# Fitting a minibinder to a nitroreductase domain

How does a small protein grip a surface with no aromatic side chains? This site, on a nitroreductase domain-containing protein from Nitrososphaerota, scatters leucine, valine, proline and alanine among serines, glutamates and other polar residues. A binder has to cover the nonpolar groups while leaving the polar ones with water or another hydrogen-bonding partner.

Target sequence: MDVIDALKRRHMCRHFDPTPVEREKLKRLIYAATRAPSGGNQLVREIILVDEPQSVELLRSVVPSFLANSPAAFVICTDLERAAETMGRQGRDILSLLDAGAAAENIALEAVELGLGVSFVRSSTESAVREALGIPSRYRVDIIVGIGYMAKERPPPLKGQKPIIHHNRFGETWIG

Starting minibinder, 70 residues: DKEEKEEMKKLYRKEMKELFKKNSPKARKELQKLIQKIIEILPSAEEFREFIKEVLKAKKDAESDDSDKQ

Every structure and outcome here is computed, with no laboratory measurement of binding behind it. A script chooses the mutations, and each variant is compared with its parent, the best design so far. Mutations are always in the binder.

## Ile39→Val

Ile39, in the binder's second helix, has no assignable contacts because the starting design cannot be reliably placed on the target. What does trimming it to valine do?

Prediction: Affinity is expected to stay about the same. The placement remains uncertain, and the starting design is still the parent.

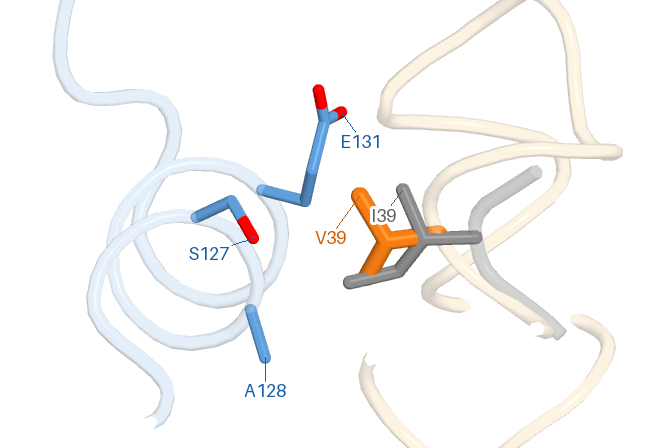
Ile39→Val near target Ser127, Ala128 and Glu131, with the old side chain gray, the new one orange and target residues blue. Each close-up shows one of several predicted models, with close polar atoms joined by dashes; only those that persist from model to model count as bonds in the text.

## Leu56→Ile + Lys60→His

Neither of these third-helix residues has a defined partner yet. What happens with a differently branched side chain at 56 and an imidazole at 60?

Prediction: The pair is expected to help, and both mutations are kept. The binder now has a defined position, with Ile56 against target Glu57, Leu58 and Ser61, and His60 hydrogen-bonded to that same glutamate. Together they may anchor the helix, though their contributions cannot be separated.

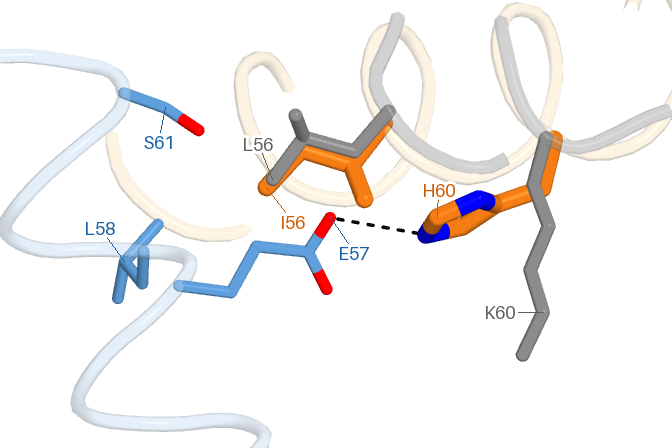
Leu56→Ile + Lys60→His beside target Glu57, Leu58 and Ser61.

## Gln32→Glu

Gln32, in the second helix, hydrogen-bonds to target Thr125. How does an acid of similar shape compare?

Prediction: Predicted affinity increases, and Glu32 joins the parent. It rests against target Pro64 and gives up the threonine bond, which does not by itself explain the gain.

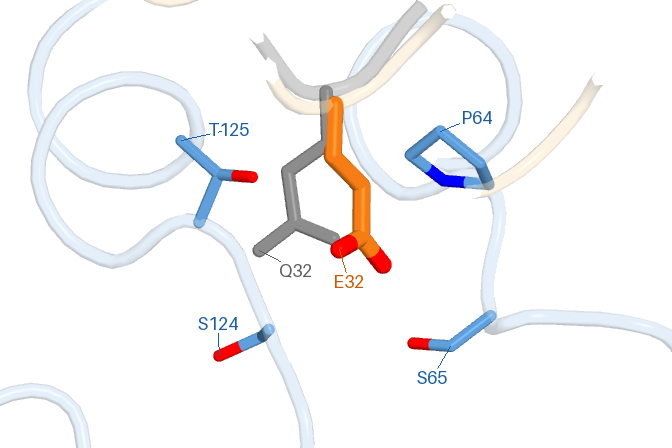
Gln32→Glu with target Pro64, Ser65, Ser124 and Thr125.

## Phe20→Leu

Phe20 reaches from the first helix to target Ser61. Does replacing its ring with leucine matter?

Prediction: This variant is superior by the score and becomes the parent. Leu20 still meets the serine. Elsewhere, binder Glu32 gains a hydrogen bond to target Ser124, while binder Gln36 loses one to target Ser127. The smaller side chain may let the helices settle differently.

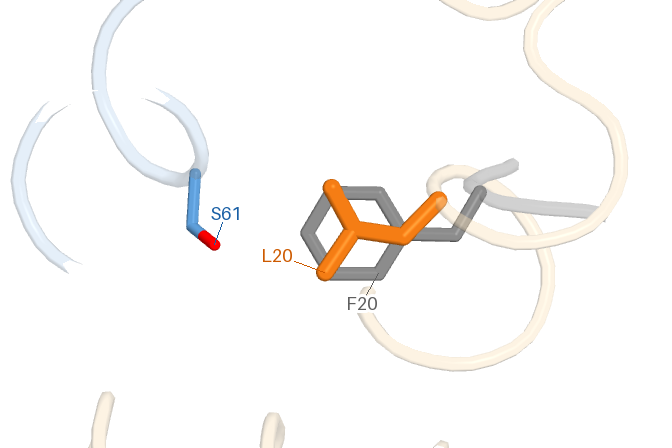
Phe20→Leu next to target Ser61.

## Ile35→Leu + Ser44→Asn

Ile35, in the second helix, lies against target Val62 and Pro64, while Ser44, in a binder loop, grazes target Glu131. What comes of changing both?

Prediction: Predicted affinity increases, so both carry forward. Leu35 additionally reaches target Thr125 and Ala128, while Asn44 stays peripheral. Binder Ile39 picks up target Glu131, and binder Phe48 picks up target Ala132. Leucine's shape could explain the broader packing, but neither mutation is tested alone.

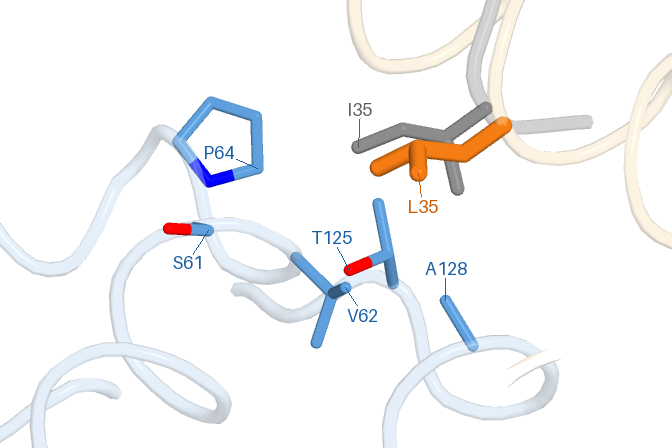
Ile35→Leu among target Val62, Pro64, Thr125 and Ala128.

## Lys53→Tyr

Lys53, in the third helix, only brushes target Leu58. What would an aromatic ring do here?

Prediction: The score hardly moves, and the parent stays. Tyr53 leans on target Gln54 and Leu58, but binder Ile56 loses its contact with that leucine, so one interaction may simply replace another.

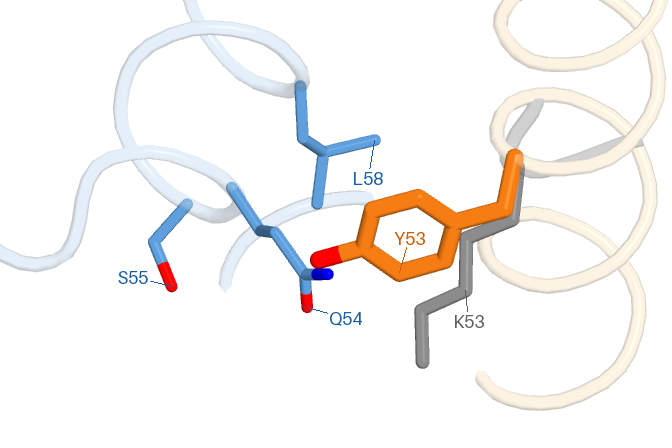
Lys53→Tyr with target Gln54, Ser55 and Leu58.

## Ala45→Lys + Ile56→Phe

In the third helix, Ala45 touches target Glu131 and hydrogen-bonds to it through the binder backbone. Ile56 covers target Glu57, Leu58 and Ser61. How do larger residues fare?

Prediction: They are expected to hurt badly and are dropped. The binder can no longer be placed with confidence. Crowding at either position is a plausible cause.

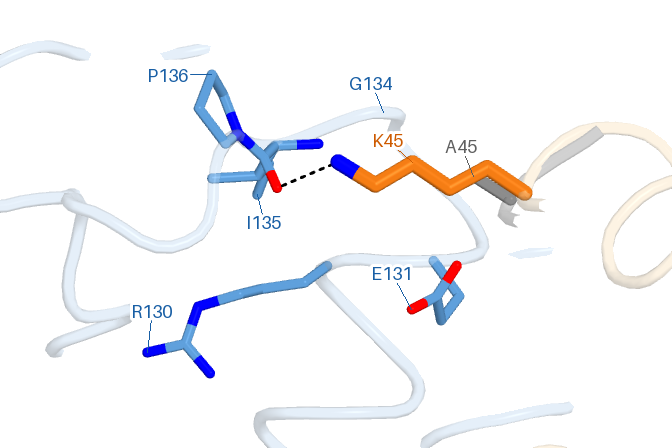
Ala45→Lys near target Arg130, Glu131 and Gly134.

## Glu32→Tyr

Glu32 sits against target Pro64 and Thr125. What if tyrosine takes its place between these loops?

Prediction: Predicted affinity decreases, and glutamate stays. Tyr32 keeps both contacts, adds target Ser124, and hydrogen-bonds to target Ser65 and Ser123. Binder Gln36 also regains its bond to target Ser127. These additions leave the decline unexplained: more contacts need not mean a better design.

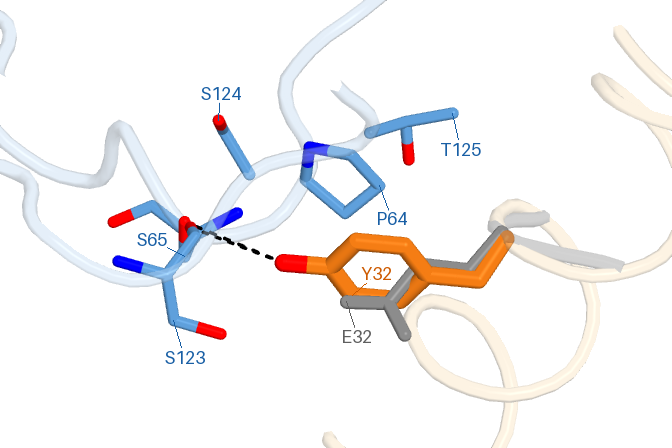
Glu32→Tyr among target Pro64, Ser65, Ser123, Ser124 and Thr125.

## Glu32→Gln

With Glu32 still on target Pro64 and Thr125, what does restoring the original amide do?

Prediction: The reversal is inferior by the score and is set aside. Gln32 retains only the proline contact. Binder Gln36 bonds to target Ser127 and binder Lys53 meets target Leu58, but binder Ile39 loses target Glu131. Glutamate has now beaten glutamine in two backgrounds, suggesting that the carboxylate matters.

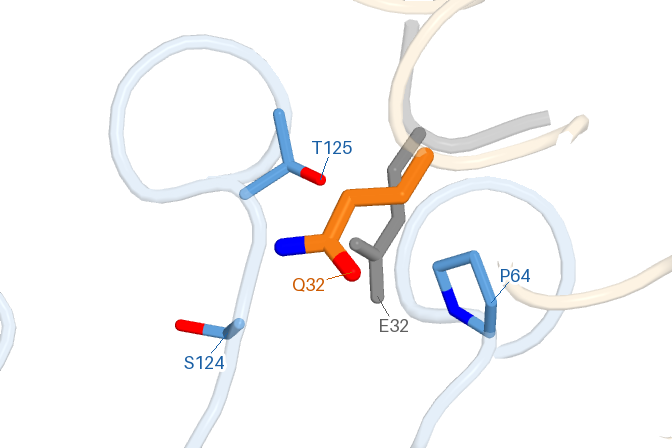
Glu32→Gln beside target Pro64, Ser124 and Thr125.

## Ile39→Arg

Ile39 lies across target Ser127, Ala128 and Glu131. How does a positive charge do near that glutamate?

Prediction: Predicted affinity decreases sharply, so the parent stands. Arg39 keeps these neighbors and hydrogen-bonds to the serine, and binder Arg49 bonds to the backbone of target Ala132. However, binder Leu35 and Phe48 lose target Ala128 and Ala132 respectively, and binder Ala45 loses its backbone bond. The long side chain probably disturbs the packing around it.

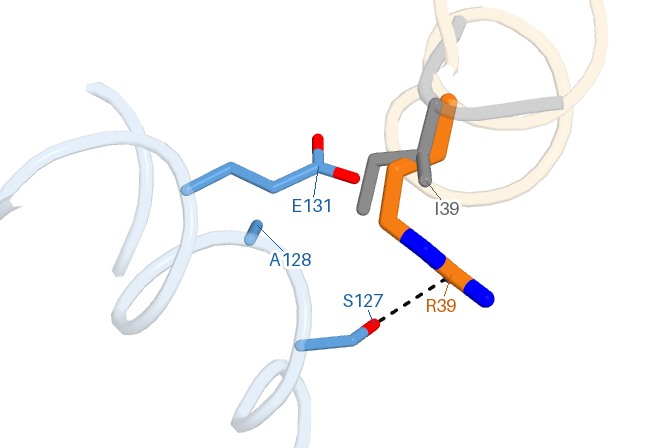
Ile39→Arg with target Ser127, Ala128 and Glu131.

## Leu31→Gln

Leu31, in the second helix, rests on target Pro64. What is the effect of a polar replacement?

Prediction: It is expected to hurt considerably and is not kept. Gln31 still touches the proline, but binder Met16 loses target Ser61, and binder Leu35 loses target Thr125. Leucine likely suits the nonpolar proline ring while also bracing its own neighbors.

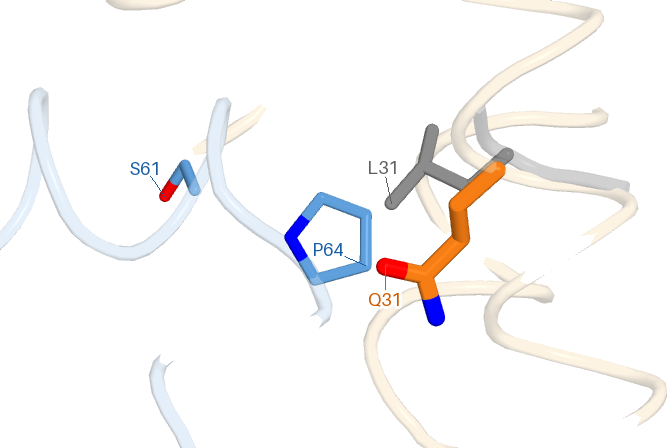
Leu31→Gln near target Ser61 and Pro64.

## Phe48→Met

From the third helix, Phe48 spans target Val62, Ala128, Glu131 and Ala132. How does flexible methionine compare?

Prediction: The variant is far inferior by the score, and phenylalanine remains. Met48 reaches only target Glu131, which binder Ile39 now loses. New contacts from binder Arg49 and Lys53 do not compensate. The broad, rigid ring seems to bridge two target helices in a way methionine cannot.

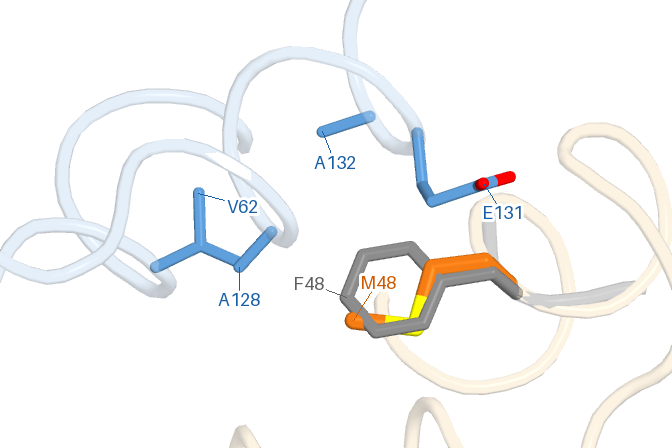
Phe48→Met among target Val62, Ala128, Glu131 and Ala132.

## Arg28→Glu + Leu31→Phe + Arg49→Asn + Ile56→Tyr

Arg28 touches target Pro64 and Leu67, and Leu31 shares the proline. Arg49 meets target Leu58 and Ala132 and bonds to the backbone of target Glu131. Ile56 covers target Glu57, Leu58 and Ser61. What happens when all four change?

Prediction: Predicted affinity decreases steeply, and none is retained. No reliable binding arrangement emerges, and no single mutation can be blamed. Both variants with an aromatic residue at 56 lose their placement, although each carries other changes.

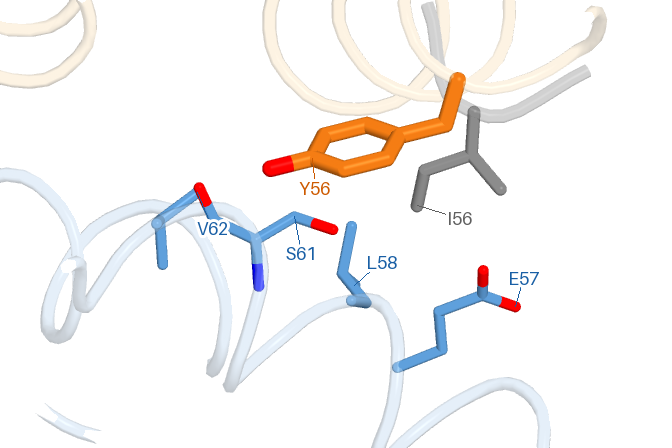
Ile56→Tyr, with the variant laid onto the parent's pose, beside target Glu57, Leu58, Ser61 and Val62.

## Ile39→Val + Ala45→Ser + Lys53→Tyr + Glu54→Asp

Ile39 contacts target Ser127, Ala128 and Glu131, and Ala45 bonds to that glutamate through the binder backbone. Lys53 skims target Leu58, while binder Glu54 has no lasting target contact. How does this combination fare?

Prediction: It is expected to help, and all four mutations enter the parent. Val39 keeps the same partners. Ser45 preserves alanine's interactions and adds a hydrogen bond to the backbone of target Glu131, while binder Arg49 gains one to the backbone of target Ala132. Tyr53 meets target Gln54 and again takes over target Leu58 from binder Ile56. Asp54 stays unengaged.

Serine's small hydroxyl is an appealing explanation, since Val39 and Tyr53 each changed little in earlier tests, but no variant isolates it.

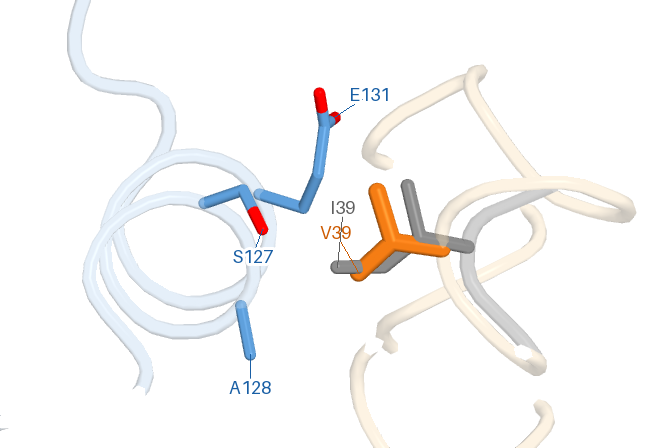
Ile39→Val against target Ser127, Ala128 and Glu131.

## Leu31→His + Glu32→Asn + Val39→Thr + Arg49→Lys

Leu31 and Glu32 share target Pro64, with Glu32 also touching target Thr125 and bonding to target Ser124. Val39 covers target Ser127, Ala128 and Glu131. Arg49 lies along target Leu58 and Ala132, bonding to the alanine's backbone. What does a new set of polar groups do?

Prediction: Predicted affinity decreases, leaving the parent in place. His31, Asn32 and Thr39 hydrogen-bond to target Ser61, Thr125 and Ser127 respectively. Yet the bond to target Ser124 disappears, Thr39 loses target Glu131, and Lys49 merely touches target Ala132. The new bonds may not repay the lost interactions and the cost of shedding water.

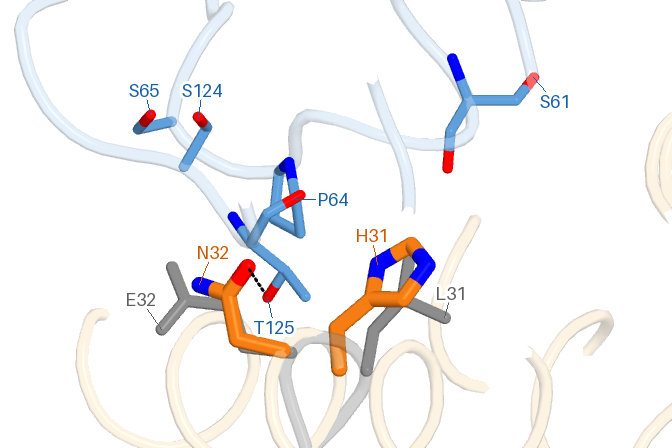
Glu32→Asn + Leu31→His with target Ser61, Pro64, Ser124 and Thr125.

## Leu31→Gln

In the current parent, Leu31 still sits on target Pro64. How does glutamine behave in this background?

Prediction: It is inferior by the score, so leucine stays. The proline contact survives, but binder Met16 again loses target Ser61, and binder Leu35 this time loses target Ala128. That fits the idea that Leu31 supports nearby packing.

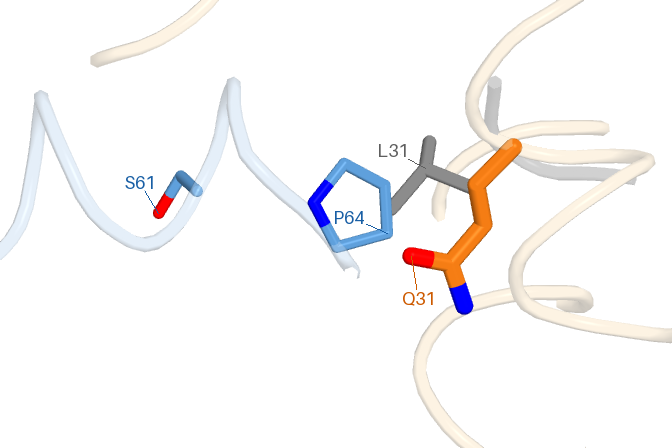
Leu31→Gln beside target Ser61 and Pro64.

## Asp61→Glu

Binder Asp61, in the third helix, makes no persistent contact with the target. Does a longer acid change anything?

Prediction: Predicted affinity is essentially level, and the parent is unchanged. Glu61 finds no steady partner either, as might be expected for a conservative swap outside the interface.

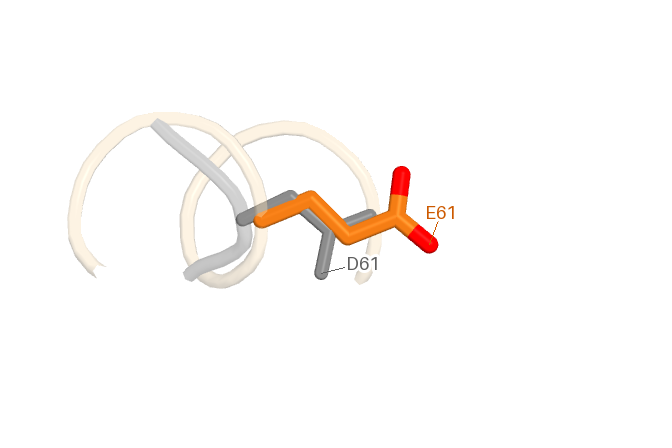
Asp61→Glu, with no target residue close enough to draw.

## Tyr53→Asn

Tyr53 leans on target Gln54 and Leu58. What follows from exchanging its ring for a short amide?

Prediction: The two designs are comparable by the score, and tyrosine stays. Asn53 only grazes target Leu58, which suggests that the ring's contacts contribute little.

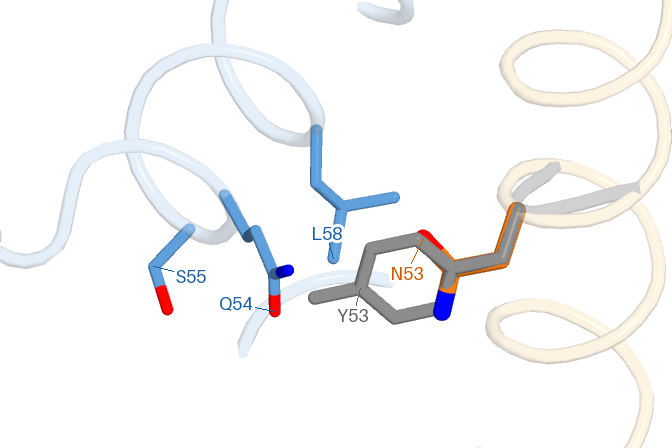
Tyr53→Asn near target Gln54, Ser55 and Leu58.

## The resulting design

The best design is the one produced by Ile39→Val + Ala45→Ser + Lys53→Tyr + Glu54→Asp. It also inherits Leu20, Glu32, Leu35, Asn44, Ile56 and His60. It is far superior to the start by the score, and its interface is predicted with confidence.

Final sequence: DKEEKEEMKKLYRKEMKELLKKNSPKARKELEKLLQKIVEILPNSEEFREFIYDVIKAKHDAESDDSDKQ

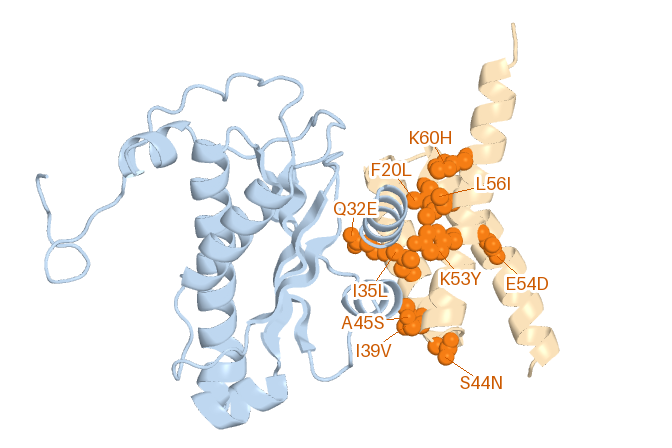
The whole final complex, with the target pale blue, the binder pale orange and side chains that differ from the start as orange spheres.

## What this target wants from a binder

The predictions favor a nonpolar center. Binder Phe48 spans target Val62, Ala128 and Ala132, while binder Leu31 and Leu35 cover target Pro64. Position 39 suits a compact isoleucine or valine, and leucine is preferred to phenylalanine at 20. Binder Met16, Arg28 and Ile52 add packing, though none is tested alone.

Around that center, the favored design places a few polar partners: binder Glu32 with target Ser124, binder Ser45 and Arg49 with the backbone of target Glu131 and Ala132, and binder His60 with target Glu57, where binder Ile56 also rests. Of these choices, only Glu32 is supported by single mutations. Binder position 53 tolerates varied side chains, and 61 accepts either acid.

The predictions disfavor glutamine at 31, glutamine or tyrosine at 32, arginine at 39 and methionine at 48, with a more tentative warning against aromatic bulk at 56. Above all, they favor keeping the central packing intact over adding hydrogen bonds at its expense.